A phenylalanine, surrounded by loops rich in glycine and proline, marks this binding site on the isochorismatase hydrolase of Terriglobus saanensis. A 70-residue minibinder is modelled against it and altered by one or two substitutions at a time. The structures and effects described here are all computed, with each predicted complex judged at its interface, and none is measured.

The target sequence is: MPNFPGSLLDNVQTAIKRPDVVGVVVVDEQGDPPAAYPQRPHQQQVLLFAARFGLPVWLIELNPNPANPNIATRTQLRAFLPQNVPVITKRGLNAFHNTNLLAQLQHAHVDTIVLMGFASNQCVKLTAVGGHEGSPTNPGPFNDGATGLMLTVMTCQNILRGGSVGDWIATPGVEFYERV

The starting binder is: MVAVPNRDVLDWDFDEAYRRFRAAAEEQGVDVEKFAPTEAPIVIQLLIHAEADPEATFYVNDDGSQEVER

Predicted starting complex, target first:
Amino acid sequence: MPNFPGSLLDNVQTAIKRPDVVGVVVVDEQGDPPAAYPQRPHQQQVLLFAARFGLPVWLIELNPNPANPNIATRTQLRAFLPQNVPVITKRGLNAFHNTNLLAQLQHAHVDTIVLMGFASNQCVKLTAVGGHEGSPTNPGPFNDGATGLMLTVMTCQNILRGGSVGDWIATPGVEFYERV
Amino acid sequence: MVAVPNRDVLDWDFDEAYRRFRAAAEEQGVDVEKFAPTEAPIVIQLLIHAEADPEATFYVNDDGSQEVER
Repeated sequence: MPNFPGSLLDNVQTAIKRPDVVGVVVVDEQGDPPAAYPQRPHQQQVLLFAARFGLPVWLIELNPNPANPNIATRTQLRAFLPQNVPVITKRGLNAFHNTNLLAQLQHAHVDTIVLMGFASNQCVKLTAVGGHEGSPTNPGPFNDGATGLMLTVMTCQNILRGGSVGDWIATPGVEFYERV
Repeated sequence: MVAVPNRDVLDWDFDEAYRRFRAAAEEQGVDVEKFAPTEAPIVIQLLIHAEADPEATFYVNDDGSQEVER
């Protein structure tokens, strides 16, 4: 059961009027799958909303061994974004760990992030609450995730994929909404 | 080298993929501790490849580099 009622995007619209500075962070939605997946239209709604309201977007791309070619964020999402959208490559699970993501968010004065992507219980979750590569069973709290870095996190189930979402409901500092 | 046919991976979540990667490594005589602590990011990358290219086979070399065979 989500801990925040109603629509994510309705609440983002309210947040920007307070005014909170909201950015969108897209985690590890890499490659161009031939098959449809249920989260895609909802993720596209977030990106269309970001374009309409002028919200900055960051793409996070996992490449654990930089000698390998990187796999770009899927074209079905990039089609909604400007060509100069920032892309941050990470080697581990947490998008803040050993990257310049925090510095870029701070430069844009972002205090609230909408998180979406893959995997919901790994890279996305650790980006929200901290921790990094090693053991997926070594849970927080840590100071190196969005909530520990004083960012508000907003998300919902239908923009997260690739794992369970059950433990998002009770996660401090995360606004987990019923729907996009 | 650890080999996982991408077609087999398509219905796996992370926990299943992690178990299967370790099982494949054991069966193929690869010590998974060679990948620690980067084992979890490698498994995430395997899932990304499987979704993007389901007709391929994903190979992970001992140094963490990847190869893809169709």

That phenylalanine is the target's F118, and the binder's second helix rests on it through I44, L47 and I48. The same helix reaches the target's L62, P64, I71, L93, R74 and R161.

The first variant, P5R, replaces a proline in the binder's first strand that has no steady contact with the target. Predicted affinity rises, and this becomes the working design. The arginine makes no steady contact either, so the effect is presumably indirect. Elsewhere, the binder's D13 settles against the target's G162 and G163, while the binder's P54 leaves the target's P34.

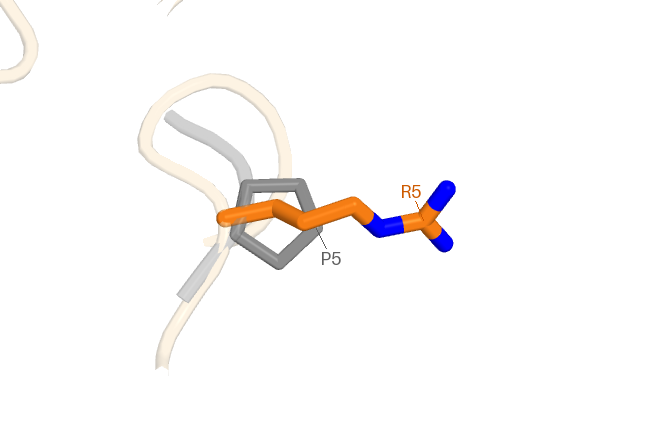
P5R, with no target residue near enough to draw; in the close-ups the old side chain is gray, the new one orange and target residues blue. Dashes in these pictures mark polar contacts in a single prediction; only those that persist from model to model count as bonds in the text.

E51Y changes a second-helix glutamate that lies against the target's P33 and forms salt bridges with R74 and R161. Computed binding goes down sharply. The complex cannot be modelled with confidence, so the tyrosine's contacts are unknown, though losing the negative charge beside the arginines is a plausible cause.

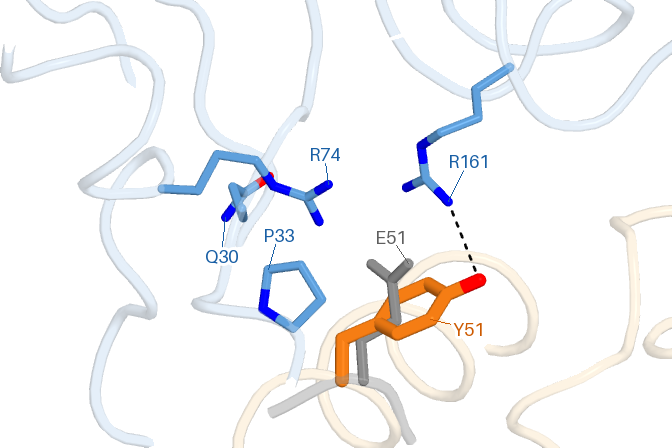
E51Y with the target's Q30, P33, R74 and R161.

P37K alters a binder loop proline that only grazes the target's E133 and G134. The result is a large fall in predicted affinity. The lysine just brushes E133 and S135, and the binder's D13 loses the target's G163. These small shifts hardly explain the result; proline's rigidity may help position the helix that follows.

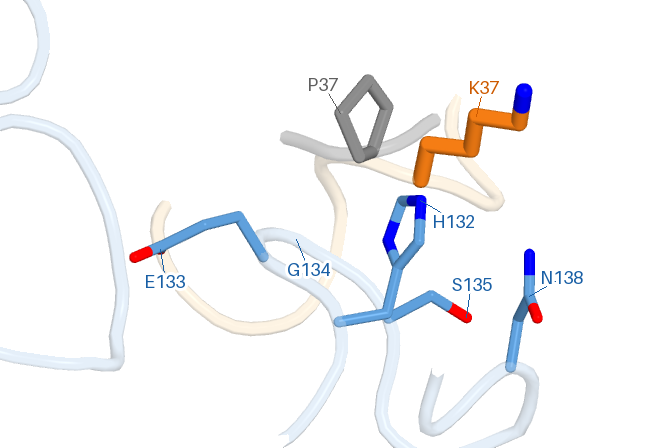
P37K beside the target's E133, G134 and S135.

In D13N, the residue replaced is the binder loop aspartate resting on the target's G162 and G163. Computed binding goes down. Asparagine is similar in size but uncharged, and keeps only a faint touch on those glycines, which suggests that the charge helps hold this loop in place.

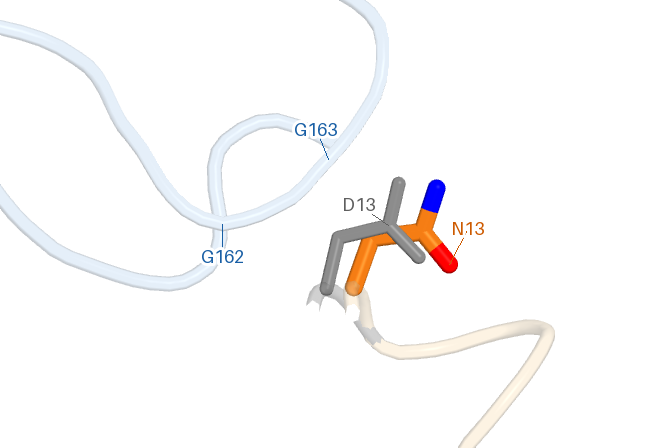
D13N next to the target's G162 and G163.

E51I puts a branched hydrocarbon in place of the glutamate that meets the target's P33, R74 and R161. Predicted affinity falls steeply. Isoleucine lies against the target's G31, D32 and P33, but this packing apparently cannot repay the lost salt bridges.

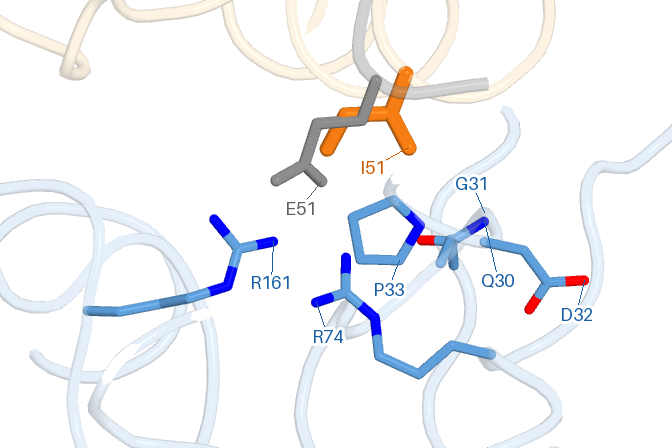
E51I among the target's G31, D32, P33, R74 and R161.

I48V trims one carbon from a second-helix side chain that touches the target's Q30, L62, I71 and F118. Computed binding drops a long way. Valine keeps the other partners but no longer reaches L62, and the binder's D13 again leaves the target's G163. The shorter side chain probably leaves a gap in the nonpolar packing.

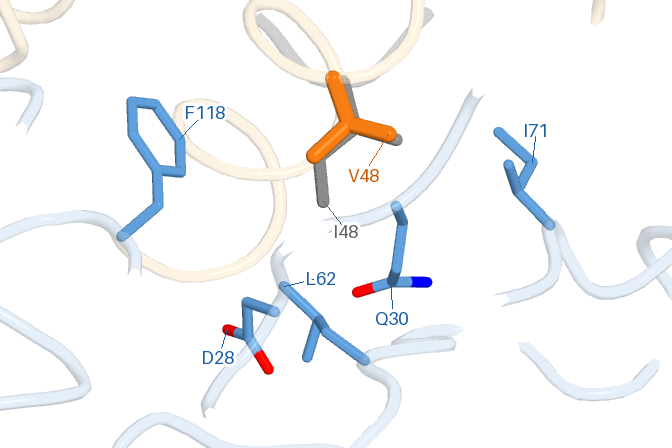
I48V with the target's Q30, L62, I71 and F118.

A52M, a turn further along the helix, replaces an alanine that scarcely reaches the target's G31, D32 and I71. Predicted affinity rises, and the substitution joins P5R in the working design. Methionine packs against G31 and I71, its long, flexible side chain likely filling space that alanine leaves open.

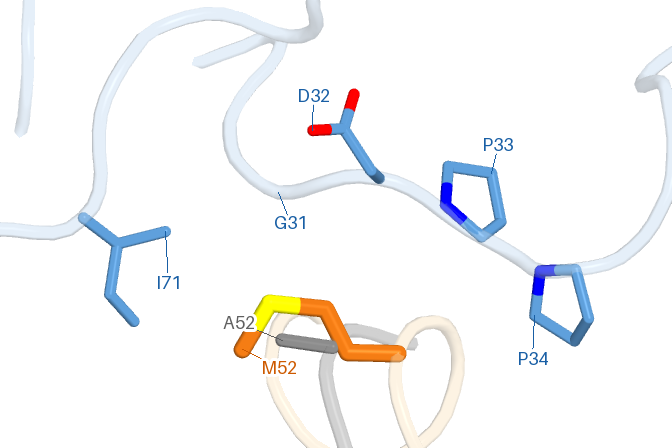
A52M near the target's G31, D32 and I71.

E51F+Q66L changes both the glutamate paired with the target's R74 and R161 and a third-strand glutamine whose backbone hydrogen-bonds to the target's N68. Computed binding goes down heavily. The phenylalanine lies against the target's P33, Y37 and both arginines, while the leucine keeps the backbone bond and packs on N68. Among other shifts, the binder's F14 and D15 lose hydrogen bonds to the target's G162 and N121, respectively. The missing salt bridges are a likely cause, although the two substitutions are not separated.

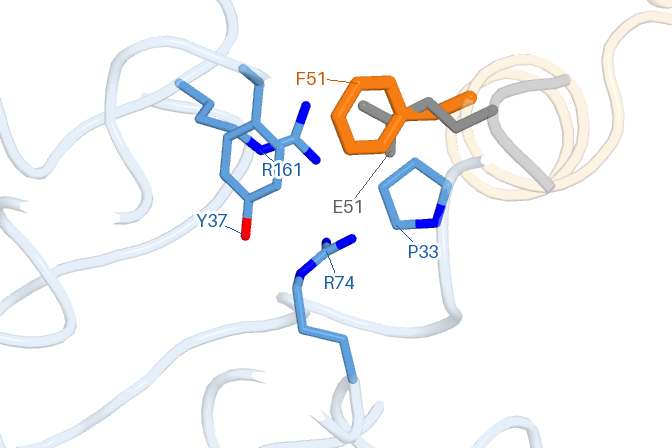
E51F with the target's P33, Y37, R74 and R161.

K34I+Q45M replaces a binder loop lysine with no steady target contact and a second-helix glutamine that touches the target's P64 and hydrogen-bonds to the backbone of L62. Up goes computed binding, and both substitutions are carried forward. The isoleucine likewise has no steady contact, while methionine gives up the hydrogen bond and packs against both L62 and P64. A nonpolar side chain plausibly suits that surface, but the credit belongs to the pair.

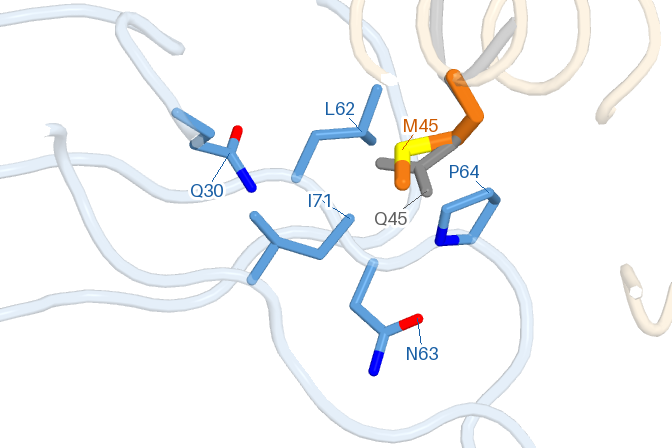
Q45M beside the target's L62, P64 and I71.

M45F exchanges that methionine, seated on the target's L62 and P64, for an aromatic ring. Predicted affinity falls. The ring touches the target's P64, N68 and I71 but not L62. The binder's Q66 gains a hydrogen bond to N68, yet its P41 loses L62 and P64, and its D63 loses a backbone hydrogen bond to the target's N65. The rigid ring seems to disturb the fit of its neighbours.

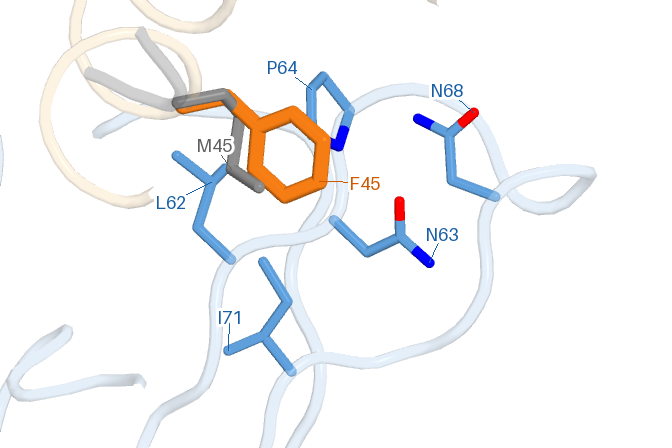
M45F with the target's L62, P64, N68 and I71.

P37A+E51L removes the proline skimming the target's E133 and G134 along with the glutamate bridging R74 and R161. A steep fall in predicted affinity follows. Alanine barely meets the target's G134, S135 and N138, and leucine packs only on P33. The binder's P41 also loses the target's G92, and the D63 bond to the target's N65 disappears. Both positions have proved sensitive alone, so either could be responsible.

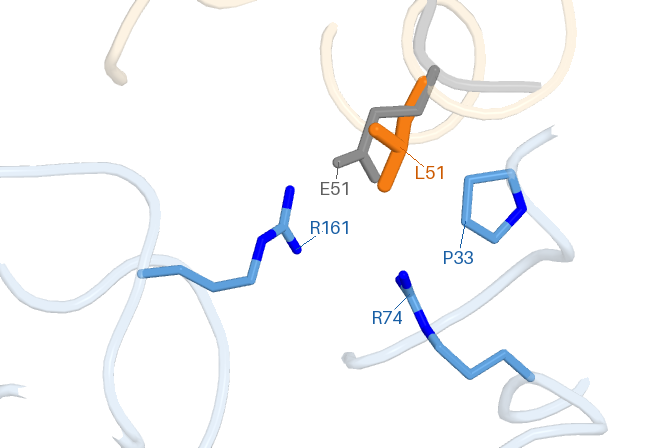
E51L with the target's P33, R74 and R161.

F14I+S65A alters a first-helix phenylalanine, which packs on the target's Q122 and shares a backbone hydrogen bond with G162, and a third-strand serine that lightly touches the target's N65, A67 and N68. Computed binding goes down. Isoleucine retains both interactions, and alanine still grazes N65 and N68. The binder's G64 gains a backbone bond to the target's N65, while its Q66 stops packing on N68. These contacts offer no clear explanation.

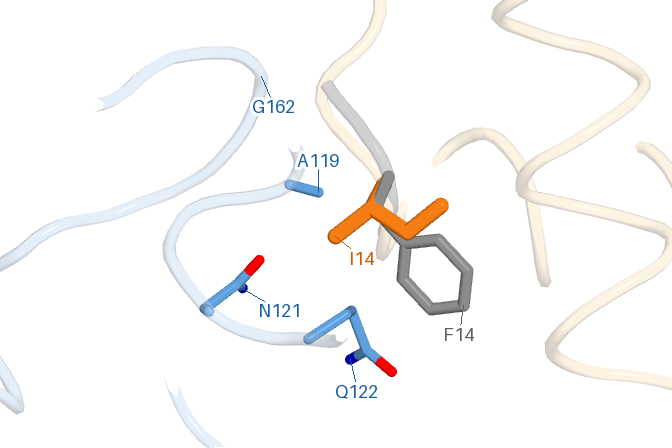
F14I near the target's N121, Q122 and G162.

F14L+I48T changes the same phenylalanine, with its links to the target's Q122 and G162, and the isoleucine that in the current working design packs on the target's Q30. Predicted affinity falls. Leucine keeps Q122 but loses the backbone bond, threonine still touches Q30, and the binder's Q66 again stops packing on the target's N68. The lost bond or the smaller, more polar residue at 48 could each contribute.

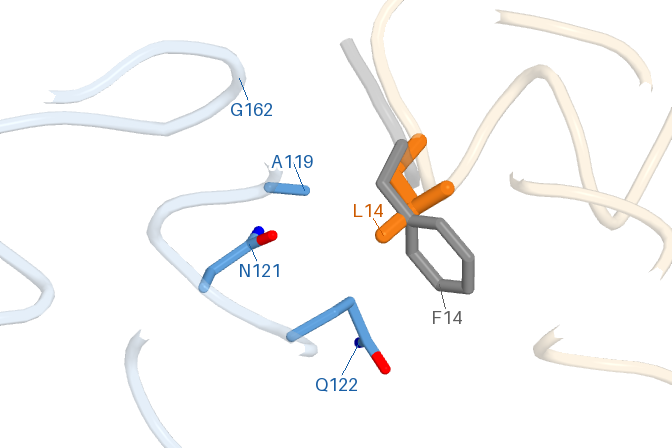
F14L near the target's N121, Q122 and G162.

M45F+E51Q replaces the methionine on the target's L62 and P64 and the glutamate paired with R74 and R161. Computed binding goes down. The ring touches L62, P64 and I71, but the binder's P41 again loses L62, and its D63 loses the bond to the target's N65. Glutamine hydrogen-bonds to R161 in place of the salt bridges. M45F alone is already unfavorable, so glutamine's share is uncertain, but the loss is milder than in the other variants at 51, perhaps because a polar link survives.

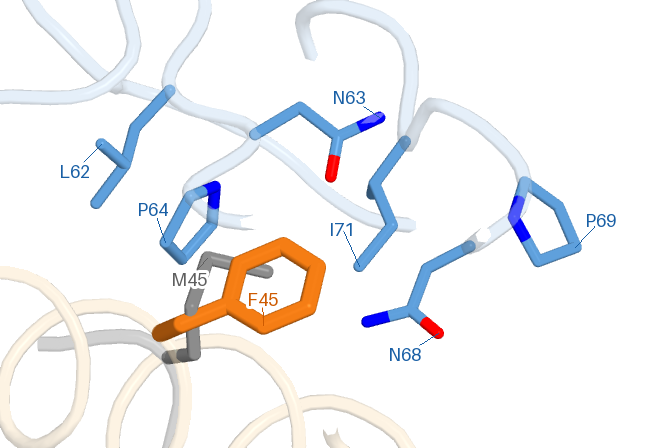
M45F beside the target's L62, P64 and I71.

Q66I replaces the binder glutamine that packs against the target's N68 and hydrogen-bonds to it through the backbone. Predicted affinity holds about level, and the working design keeps glutamine. Isoleucine loses the packing but preserves the bond, as expected of an interaction that needs no particular side chain.

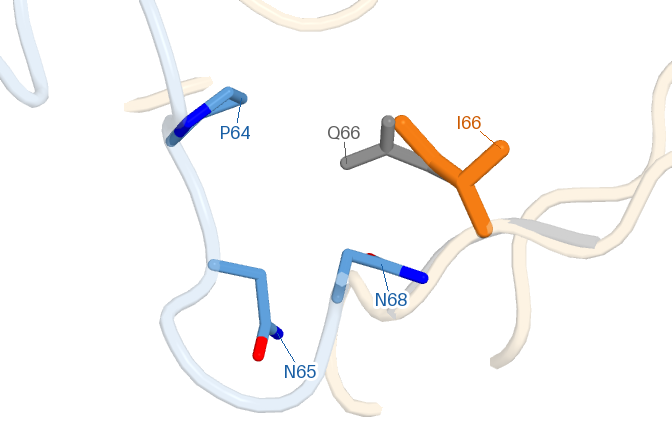
Q66I with the target's P64, N65 and N68.

The best design overall carries P5R+K34I+Q45M+A52M. Its interface is modelled with confidence, and its predicted affinity is far above that of the starting binder.

Its sequence is: MVAVRNRDVLDWDFDEAYRRFRAAAEEQGVDVEIFAPTEAPIVIMLLIHAEMDPEATFYVNDDGSQEVER

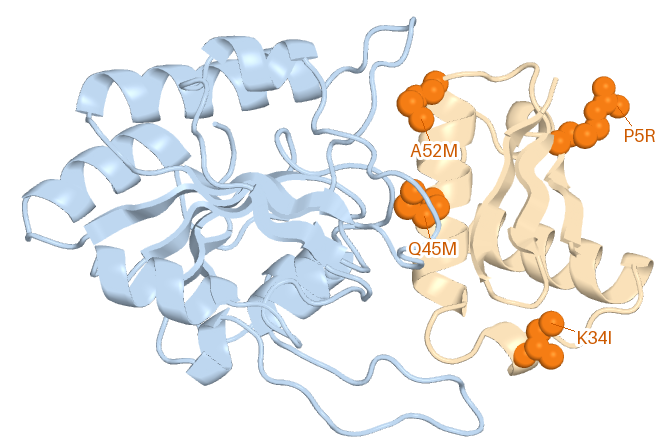
The final complex, with the target pale blue, the binder pale orange and side chains that differ from the start as orange spheres.

The predictions favor a binder whose second helix combines nonpolar packing with a well-placed negative charge. The binder's A40, P41, I44 and L47 cover the target's L93, L62 and F118, though they are never varied here. Position 48 favors isoleucine over smaller residues, position 45 favors flexible methionine over phenylalanine, and methionine at 52 reaches the target's G31 and I71. Position 51 calls for glutamate opposite the target's R74 and R161, since every variant with a hydrophobic or aromatic residue there brings a large fall in computed binding.

At the margins, the predictions favor keeping the binder's D13 and, less certainly, F14 beside the target's glycine loop, while position 66 accepts glutamine or isoleucine with its backbone bond intact. Arginine at 5 and proline at 37 are also favored despite little or no contact. The changes to avoid are neutralizing the acidic residues at 13 and 51, shortening 48, crowding 45 and replacing the proline ahead of the second helix.